# Shaping a minibinder against carbon monoxide dehydrogenase subunit G

The target is carbon monoxide dehydrogenase subunit G from Thermogymnomonas acidicola.

Target sequence: MPPEKVYSFLTDPEKLASVVPDKEGQSVSGDGSLNLTVKVGISFIKGTFNVNVKVSDSKPGESVTITGAGSGKGGAVDFTVNCRIAQEGGGSRVDWDVDLNIRGTIATMGARMIQGQAKKYIDQMIGDMKKSLEVAS

Starting binder: SRRLIELQARDIFAAISRLEAINKGKDPRIARALRDIRSRLERAIRRGELTQDVIDELINDLFGVAINN

Backbone model:
């Protein structure tokens, strides 16, 4: 897919929401930010993680910075994801990095464990985006 | 790798212990969930079945316990 389609996907709240796993609800605020509700927990301990996500900086077809915050009963996370998009053969390469600020009881799990899972989720969401763009084309 | 999986297992055991201390005398459902996660980890190690998939599942479950604590 061309870089412009990747950029369009990452900056469209509804398209971005479509690759978030375990989503229970979504809405877009008047300022264009995306609100998500995600179910978290195991079968007999369940709760809600509320996430707000927005594009905080962008260069059309080249880069997107996505910032947000998530919170639940046991803690909160602030995050910044920097995406860089480039043409690669017949498609696009997406390079990214993530910064997390982890607070509350979830921080006791340790930063290494949580950062590893966050990177795995982001990698999976980018893969799902690319599959979605291939089908739509 | 096997070395990364062993490090992750130690991280999970340490996190379980910290969460048990936070939950001491509080929510018996959280205490039960932590015992379950510990038992599953110990069983996987004992049987030589500790894979990255098992690690990922246990970390996800542990996050679910932590965020609801």
């Amino acid at each position: 897919m061309p870089p412009e389609k990747v950029y369009s996907f990452l900056t469209d709240p509804e398209k971005l929401a479509s690759v978030v796993p375990d989503k229970e609800g979504q809405s877009v605020s008047g300022d264009g930010s995306l609100n998500l509700t995600v179910k978290v927990g195991i079968s007999f301990i369940k709760g809600t993680f509320n996430v707000n996500v927005k594009v905080s900086d962008s260069k059309p077809g080249e880069s997107v910075t996505i910032t947000g915050a998530g919170s639940g009963k046991g803690g909160a996370v602030d995050f910044t994801v920097n995406c860089r998009i480039a043409q690669e053969g017949g498609g696009s390469r997406v390079d990214w990095d993530v910064d997390l600020n982890i607070r509350g009881t979830i921080a006791t799990m340790g930063a290494r464990m949580i950062q590893g899972q966050a990177k795995k989720y982001i990698d999976q969401m980018i893969g799902d985006m690319k599959k979605s763009l291939e089908v739509a084309s | 790798s096997r070395r990364l999986i062993e490090l992750q297992a130690r991280d999970i055991f340490a996190a379980i212990s910290r969460l048990e201390a936070i939950n001491k005398g509080k929510d018996p459902r959280i205490a039960r969930a932590l015992r379950d996660i510990r038992s599953r980890l110990e069983r996987a190690i004992r049987r030589g079945e500790l894979t990255q998939d098992v690690i990922d599942e246990l970390i996800n479950d542990l996050f679910g316990v932590a965020i609801n604590n």

Every structure and binding outcome here comes from computation, not experiment.

## Helices 1 and 3 at the target's surface

Q: In binder helix 3, Asp56 forms a salt bridge with the target's Lys120. Would a D56V mutant lose grip?

A: No, its predicted grip stays about the same. Valine rests against target Gln117 and Lys120, and its backbone hydrogen-bonds to Gln117, perhaps offsetting the lost charge pair. The starting design remains the template for further mutants.

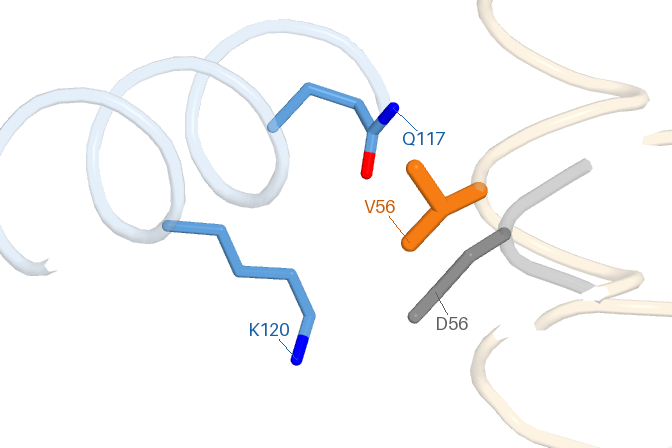
D56V beside target Gln117 and Lys120, with the old side chain gray, the new one orange and target residues blue. Each close-up shows one of several predicted models, with close polar atoms joined by dashes; the discussion ignores those that don't recur across predictions.

Q: Asn68, also in helix 3, leans on target Ile45. Up, down, or flat: binding after N68Y?

A: Flat, as modelled. Tyrosine also reaches target Lys46 and Gly47, but binder Asn69 leaves target Thr105. The template keeps asparagine.

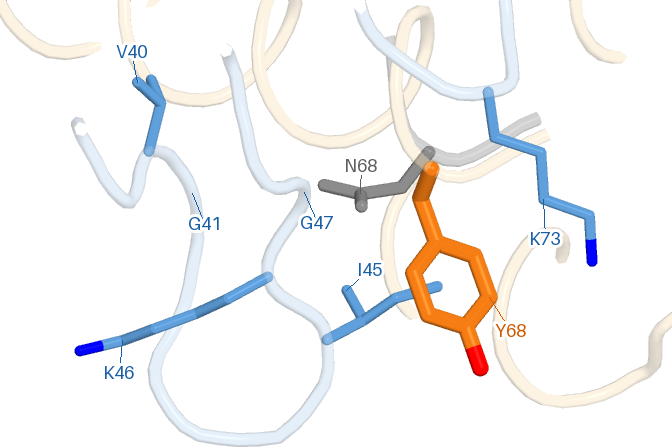
N68Y among target Val40, Gly41, Ile45, Lys46, Gly47 and Lys73.

Q: Leu7, in binder helix 1, lies against target Arg112. Would L7E help or hurt?

A: Neither, really, in the prediction. Glutamate adds a salt bridge to Arg112, which may be worth little because binder Asp11 already pairs with that arginine. The substitution is dropped.

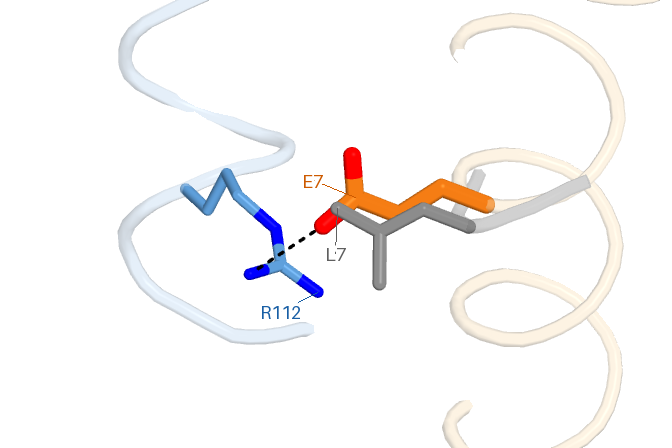
L7E next to target Arg112.

Q: Besides Leu7's contact with Arg112, binder Asn60 in helix 3 hydrogen-bonds to target Tyr121. Does the binder bind better with L7Q and N60D together?

A: Yes, it is predicted to, and this mutant becomes the template. Gln7 still touches Arg112, Asp60 hydrogen-bonds to both Gln117 and Tyr121 of the target, and binder Leu62 gains target Met113. The extra hydrogen bond may contribute, but neither substitution is tested alone.

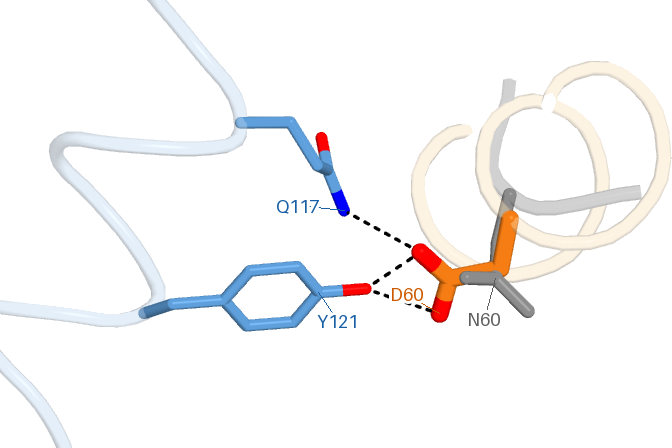
N60D with target Gln117 and Tyr121.

## Around target Thr108, Met109 and Met113

Q: In helix 1, binder Arg18 hydrogen-bonds to the backbone of target Thr108 and Met109. In helix 2, Ala33 touches target Phe44. Would a mutant with R18E and A33D lose grip?

A: Yes, its predicted grip loosens drastically, with no reliable bound arrangement emerging. Glutamate cannot donate arginine's hydrogen bonds, and aspartate puts a charge beside an aromatic ring. Either could be responsible, and both are discarded.

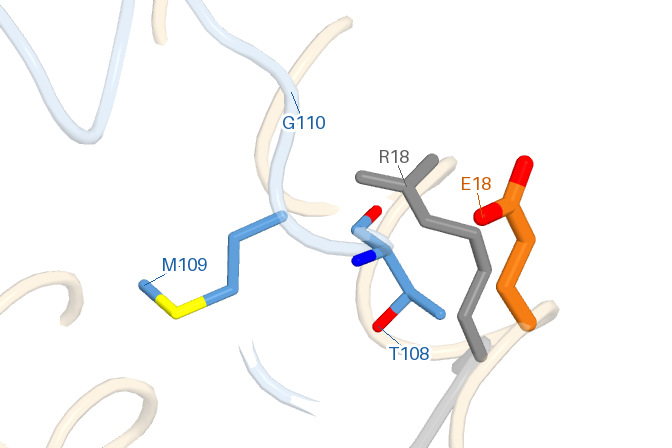
R18E near target Thr108, Met109 and Gly110.

Q: Ile12, in binder helix 1, only grazes target Met113. Is binding up, down, or flat after I12M?

A: Flat, by computation. Methionine settles against Met113 while binder Leu62 loses that contact, possibly an even trade. Isoleucine stays.

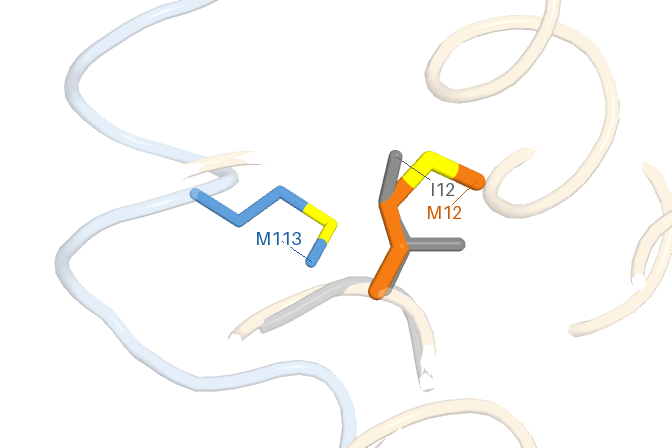
I12M beside target Met113.

Q: One helical turn along, Ala15 sits against target Met109. Would A15L help or hurt?

A: It is predicted to hurt. Leucine touches target Thr108, Met109 and Met113, but binder Arg18 loses its hydrogen bond to Met109, and Gln7 and Asp56 also shed contacts. The extra bulk probably shifts a close fit, so alanine stays.

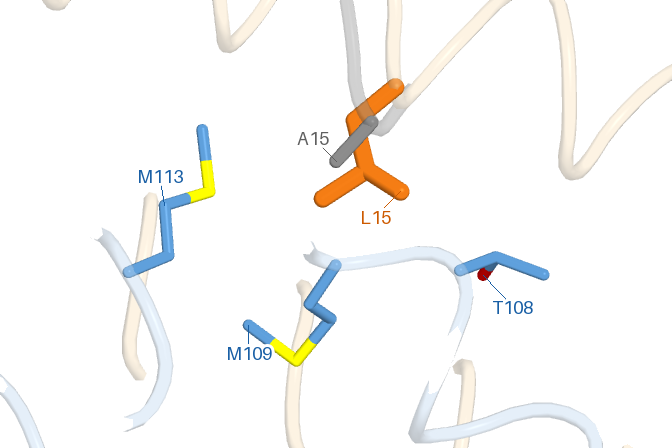
A15L with target Thr108, Met109 and Met113.

Q: The template's Asp56 still pairs with target Lys120. Does the binder bind better with D56S?

A: Yes, better in the model, making this the new template. Serine hydrogen-bonds to target Gln117 and Lys120, and binder Asp60 now rests against target Tyr121. Since valine merely matches aspartate, the gain likely comes from a small hydrogen-bonding side chain, not just from removing the charge.

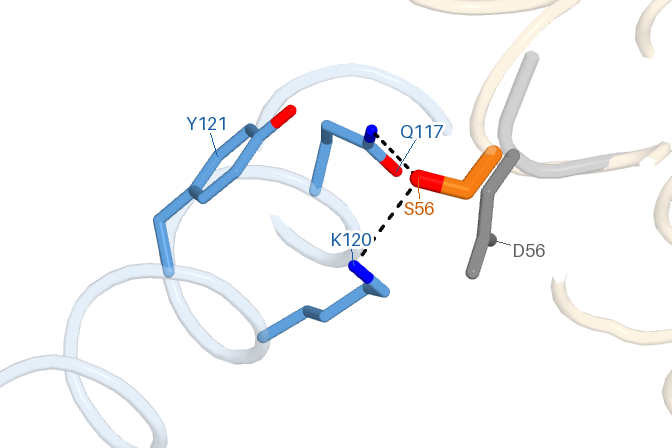
D56S near target Gln117, Lys120 and Tyr121.

Q: Ile59, in binder helix 3, nestles against target Met113 and Gln117. Would an I59W mutant lose grip?

A: Yes, its computed grip loosens sharply. Tryptophan contacts target Met109 and Met113 but not Gln117, and binder Ser56 loses its hydrogen bonds to that glutamine. The ring seems too large for this spot, and isoleucine is retained.

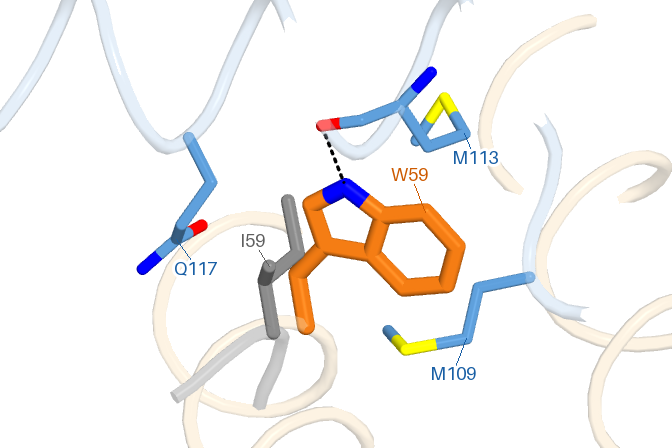
I59W among target Met109, Met113 and Gln117.

Q: In the current template, Ile12 makes proper contact with target Met113. Up, down, or flat: binding after I12M here?

A: Flat again in the prediction. Methionine makes the same contact, suggesting that either hydrophobic side chain serves. The template is unchanged.

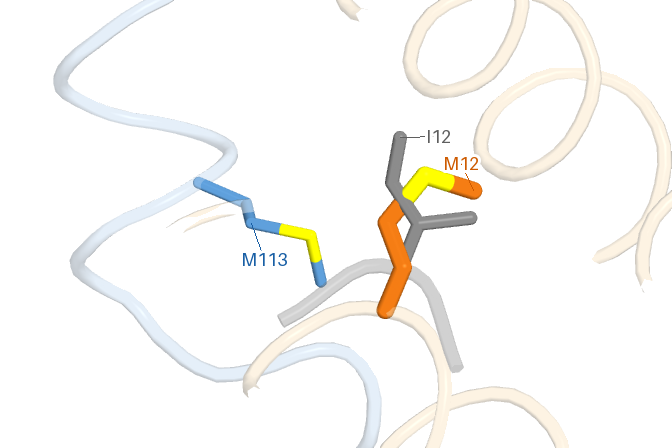
I12M against target Met113.

Q: Ile22, in binder helix 1, rests on target Thr108. Would I22V help or hurt?

A: Neither, really, as computed. The shorter valine only brushes target Thr105 and Thr108, so close contact here may matter little. Ile22 is kept.

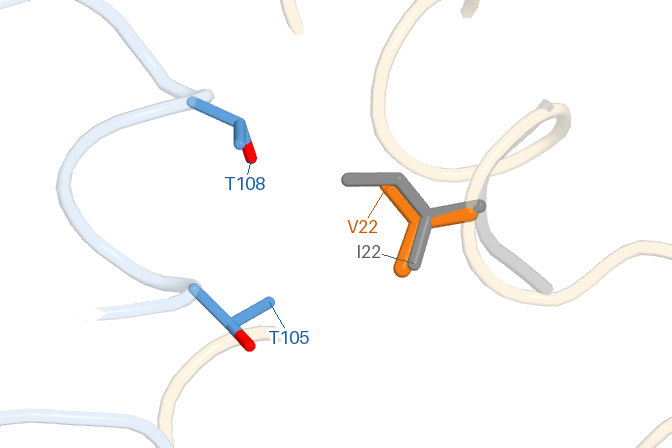
I22V near target Thr105 and Thr108.

## The target's strands and the neighboring helix

Q: Binder Ala33 now touches target Ile42 and Phe44. Does the binder bind better with A33F?

A: No, it is predicted to bind far worse. Phenylalanine meets the same partners, but binder Arg32 leaves Phe44, Leu62 leaves target Met109 and Asp60 stops resting on target Tyr121. The ring probably pries the binder out of position, so alanine stays.

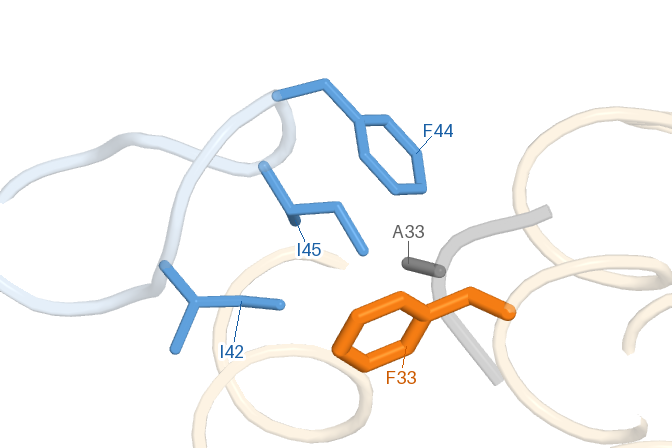
A33F with target Ile42, Phe44 and Ile45.

Q: Ile67, late in binder helix 3, touches target Phe49, Ile106, Gly72, Gly74 and Gly75, and makes backbone hydrogen bonds with Lys73 and Gly74. Would an I67F mutant lose grip?

A: No, its predicted grip tightens, and it becomes the template. Phenylalanine lies against target Val40, Phe49 and Ile106 and keeps the backbone bond to Gly74. It probably fills this hydrophobic pocket better, though binder Asp60 also gains a salt bridge to target Lys120.

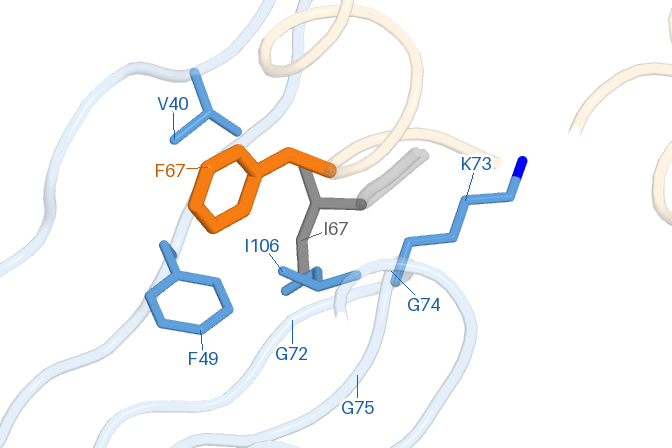
I67F among target Val40, Phe49, Gly72, Lys73, Gly74, Gly75 and Ile106.

Q: Leu62, in the same binder helix, presses on target Met109. Is binding up, down, or flat after L62Q?

A: Far down in the prediction, which finds no convincing way to dock this mutant. A polar amide likely suits the greasy methionine poorly, and may also unsettle the binder's own fold. Leucine remains.

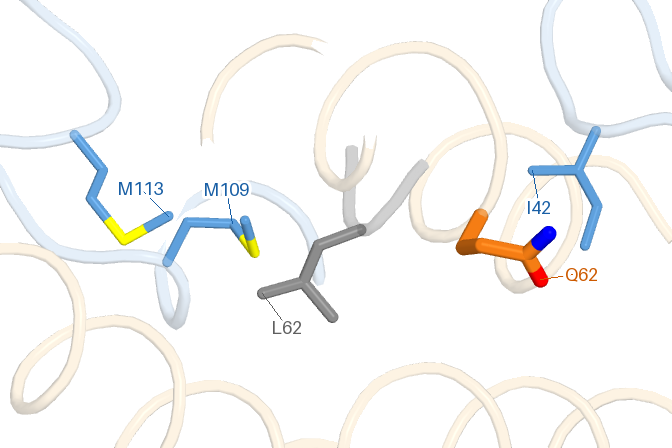
L62Q, overlaid on the earlier design's pose, with target Ile42, Met109 and Met113.

Q: The template's Phe67 sits against target Val40, Phe49 and Ile106. Would F67Y help or hurt?

A: It is expected to hurt. Tyrosine keeps those partners and hydrogen-bonds to the backbone of target Thr48 and Lys73, yet binder Ile30 leaves target Ile45 and Asp60 loses its salt bridge. Accommodating the hydroxyl may cost more than its bonds repay. Phenylalanine stays.

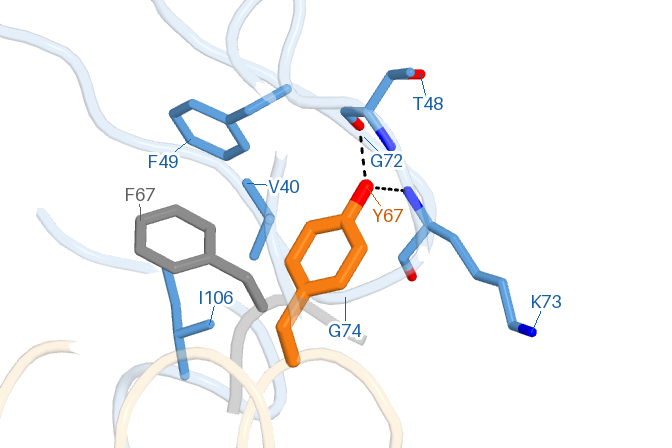
F67Y with target Val40, Thr48, Phe49, Gly72, Lys73, Gly74 and Ile106.

Q: Leu19, in binder helix 1, skims target Thr105, Thr108 and Met109, while Lys24, in a binder loop, has no lasting target contact. Does the binder bind better with L19S and K24Q?

A: No, worse in the model. Ser19 hydrogen-bonds to Thr108 and Gln24 stays clear of the target, while binder Arg29 and Ile30 lose target Ile45. Removing leucine might loosen the binder's helix packing, but the two effects cannot be separated. Neither substitution is kept.

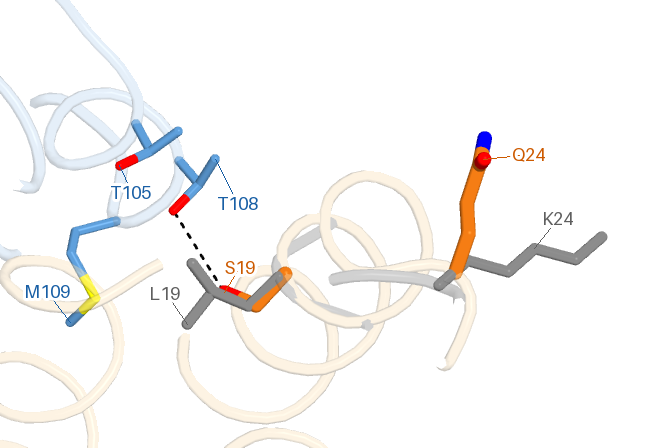
L19S and K24Q, with target Thr105, Thr108 and Met109.

## What the target wants

The best design carries L7Q, D56S, N60D and I67F, and is predicted to bind far better than the starting one.

Final binder: SRRLIEQQARDIFAAISRLEAINKGKDPRIARALRDIRSRLERAIRRGELTQDVISELIDDLFGVAFNN

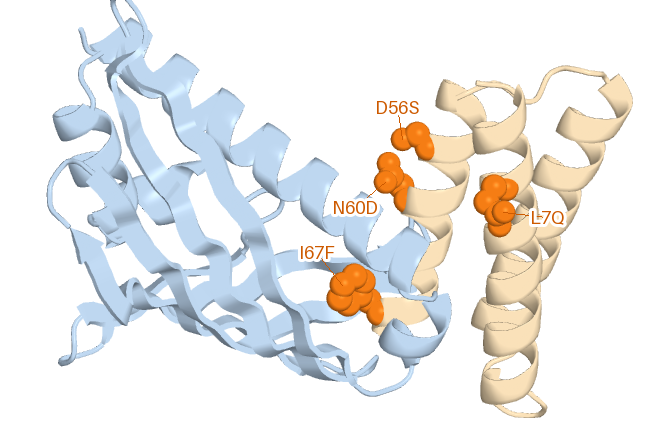
The whole final complex, with the target pale blue, the binder pale orange and side chains that differ from the start as orange spheres.

The predictions favor a snug hydrophobic center, with binder Ile59, Leu62, Phe63 and Ala66 covering target Met109 and Met113. Next to it, the pocket of target Val40, Phe49 and Ile106 prefers phenylalanine at binder position 67 over isoleucine or tyrosine.

At the polar edge, they favor a small hydrogen-bonding residue, serine, at binder position 56, with Asp60 also facing target Gln117 and Lys120, although Asp60's own benefit is never isolated. Binder Asp11 and Arg18 hold target Arg112 and the Thr108 backbone throughout the best design's helix 1 contact. Binder positions 7, 12, 22 and 68 tolerate the changes tried.

The models argue against extra bulk at binder positions 15, 33 and 59, a polar residue at 62, and the paired substitutions R18E with A33D or L19S with K24Q. New contacts are a poor bargain when they displace existing ones.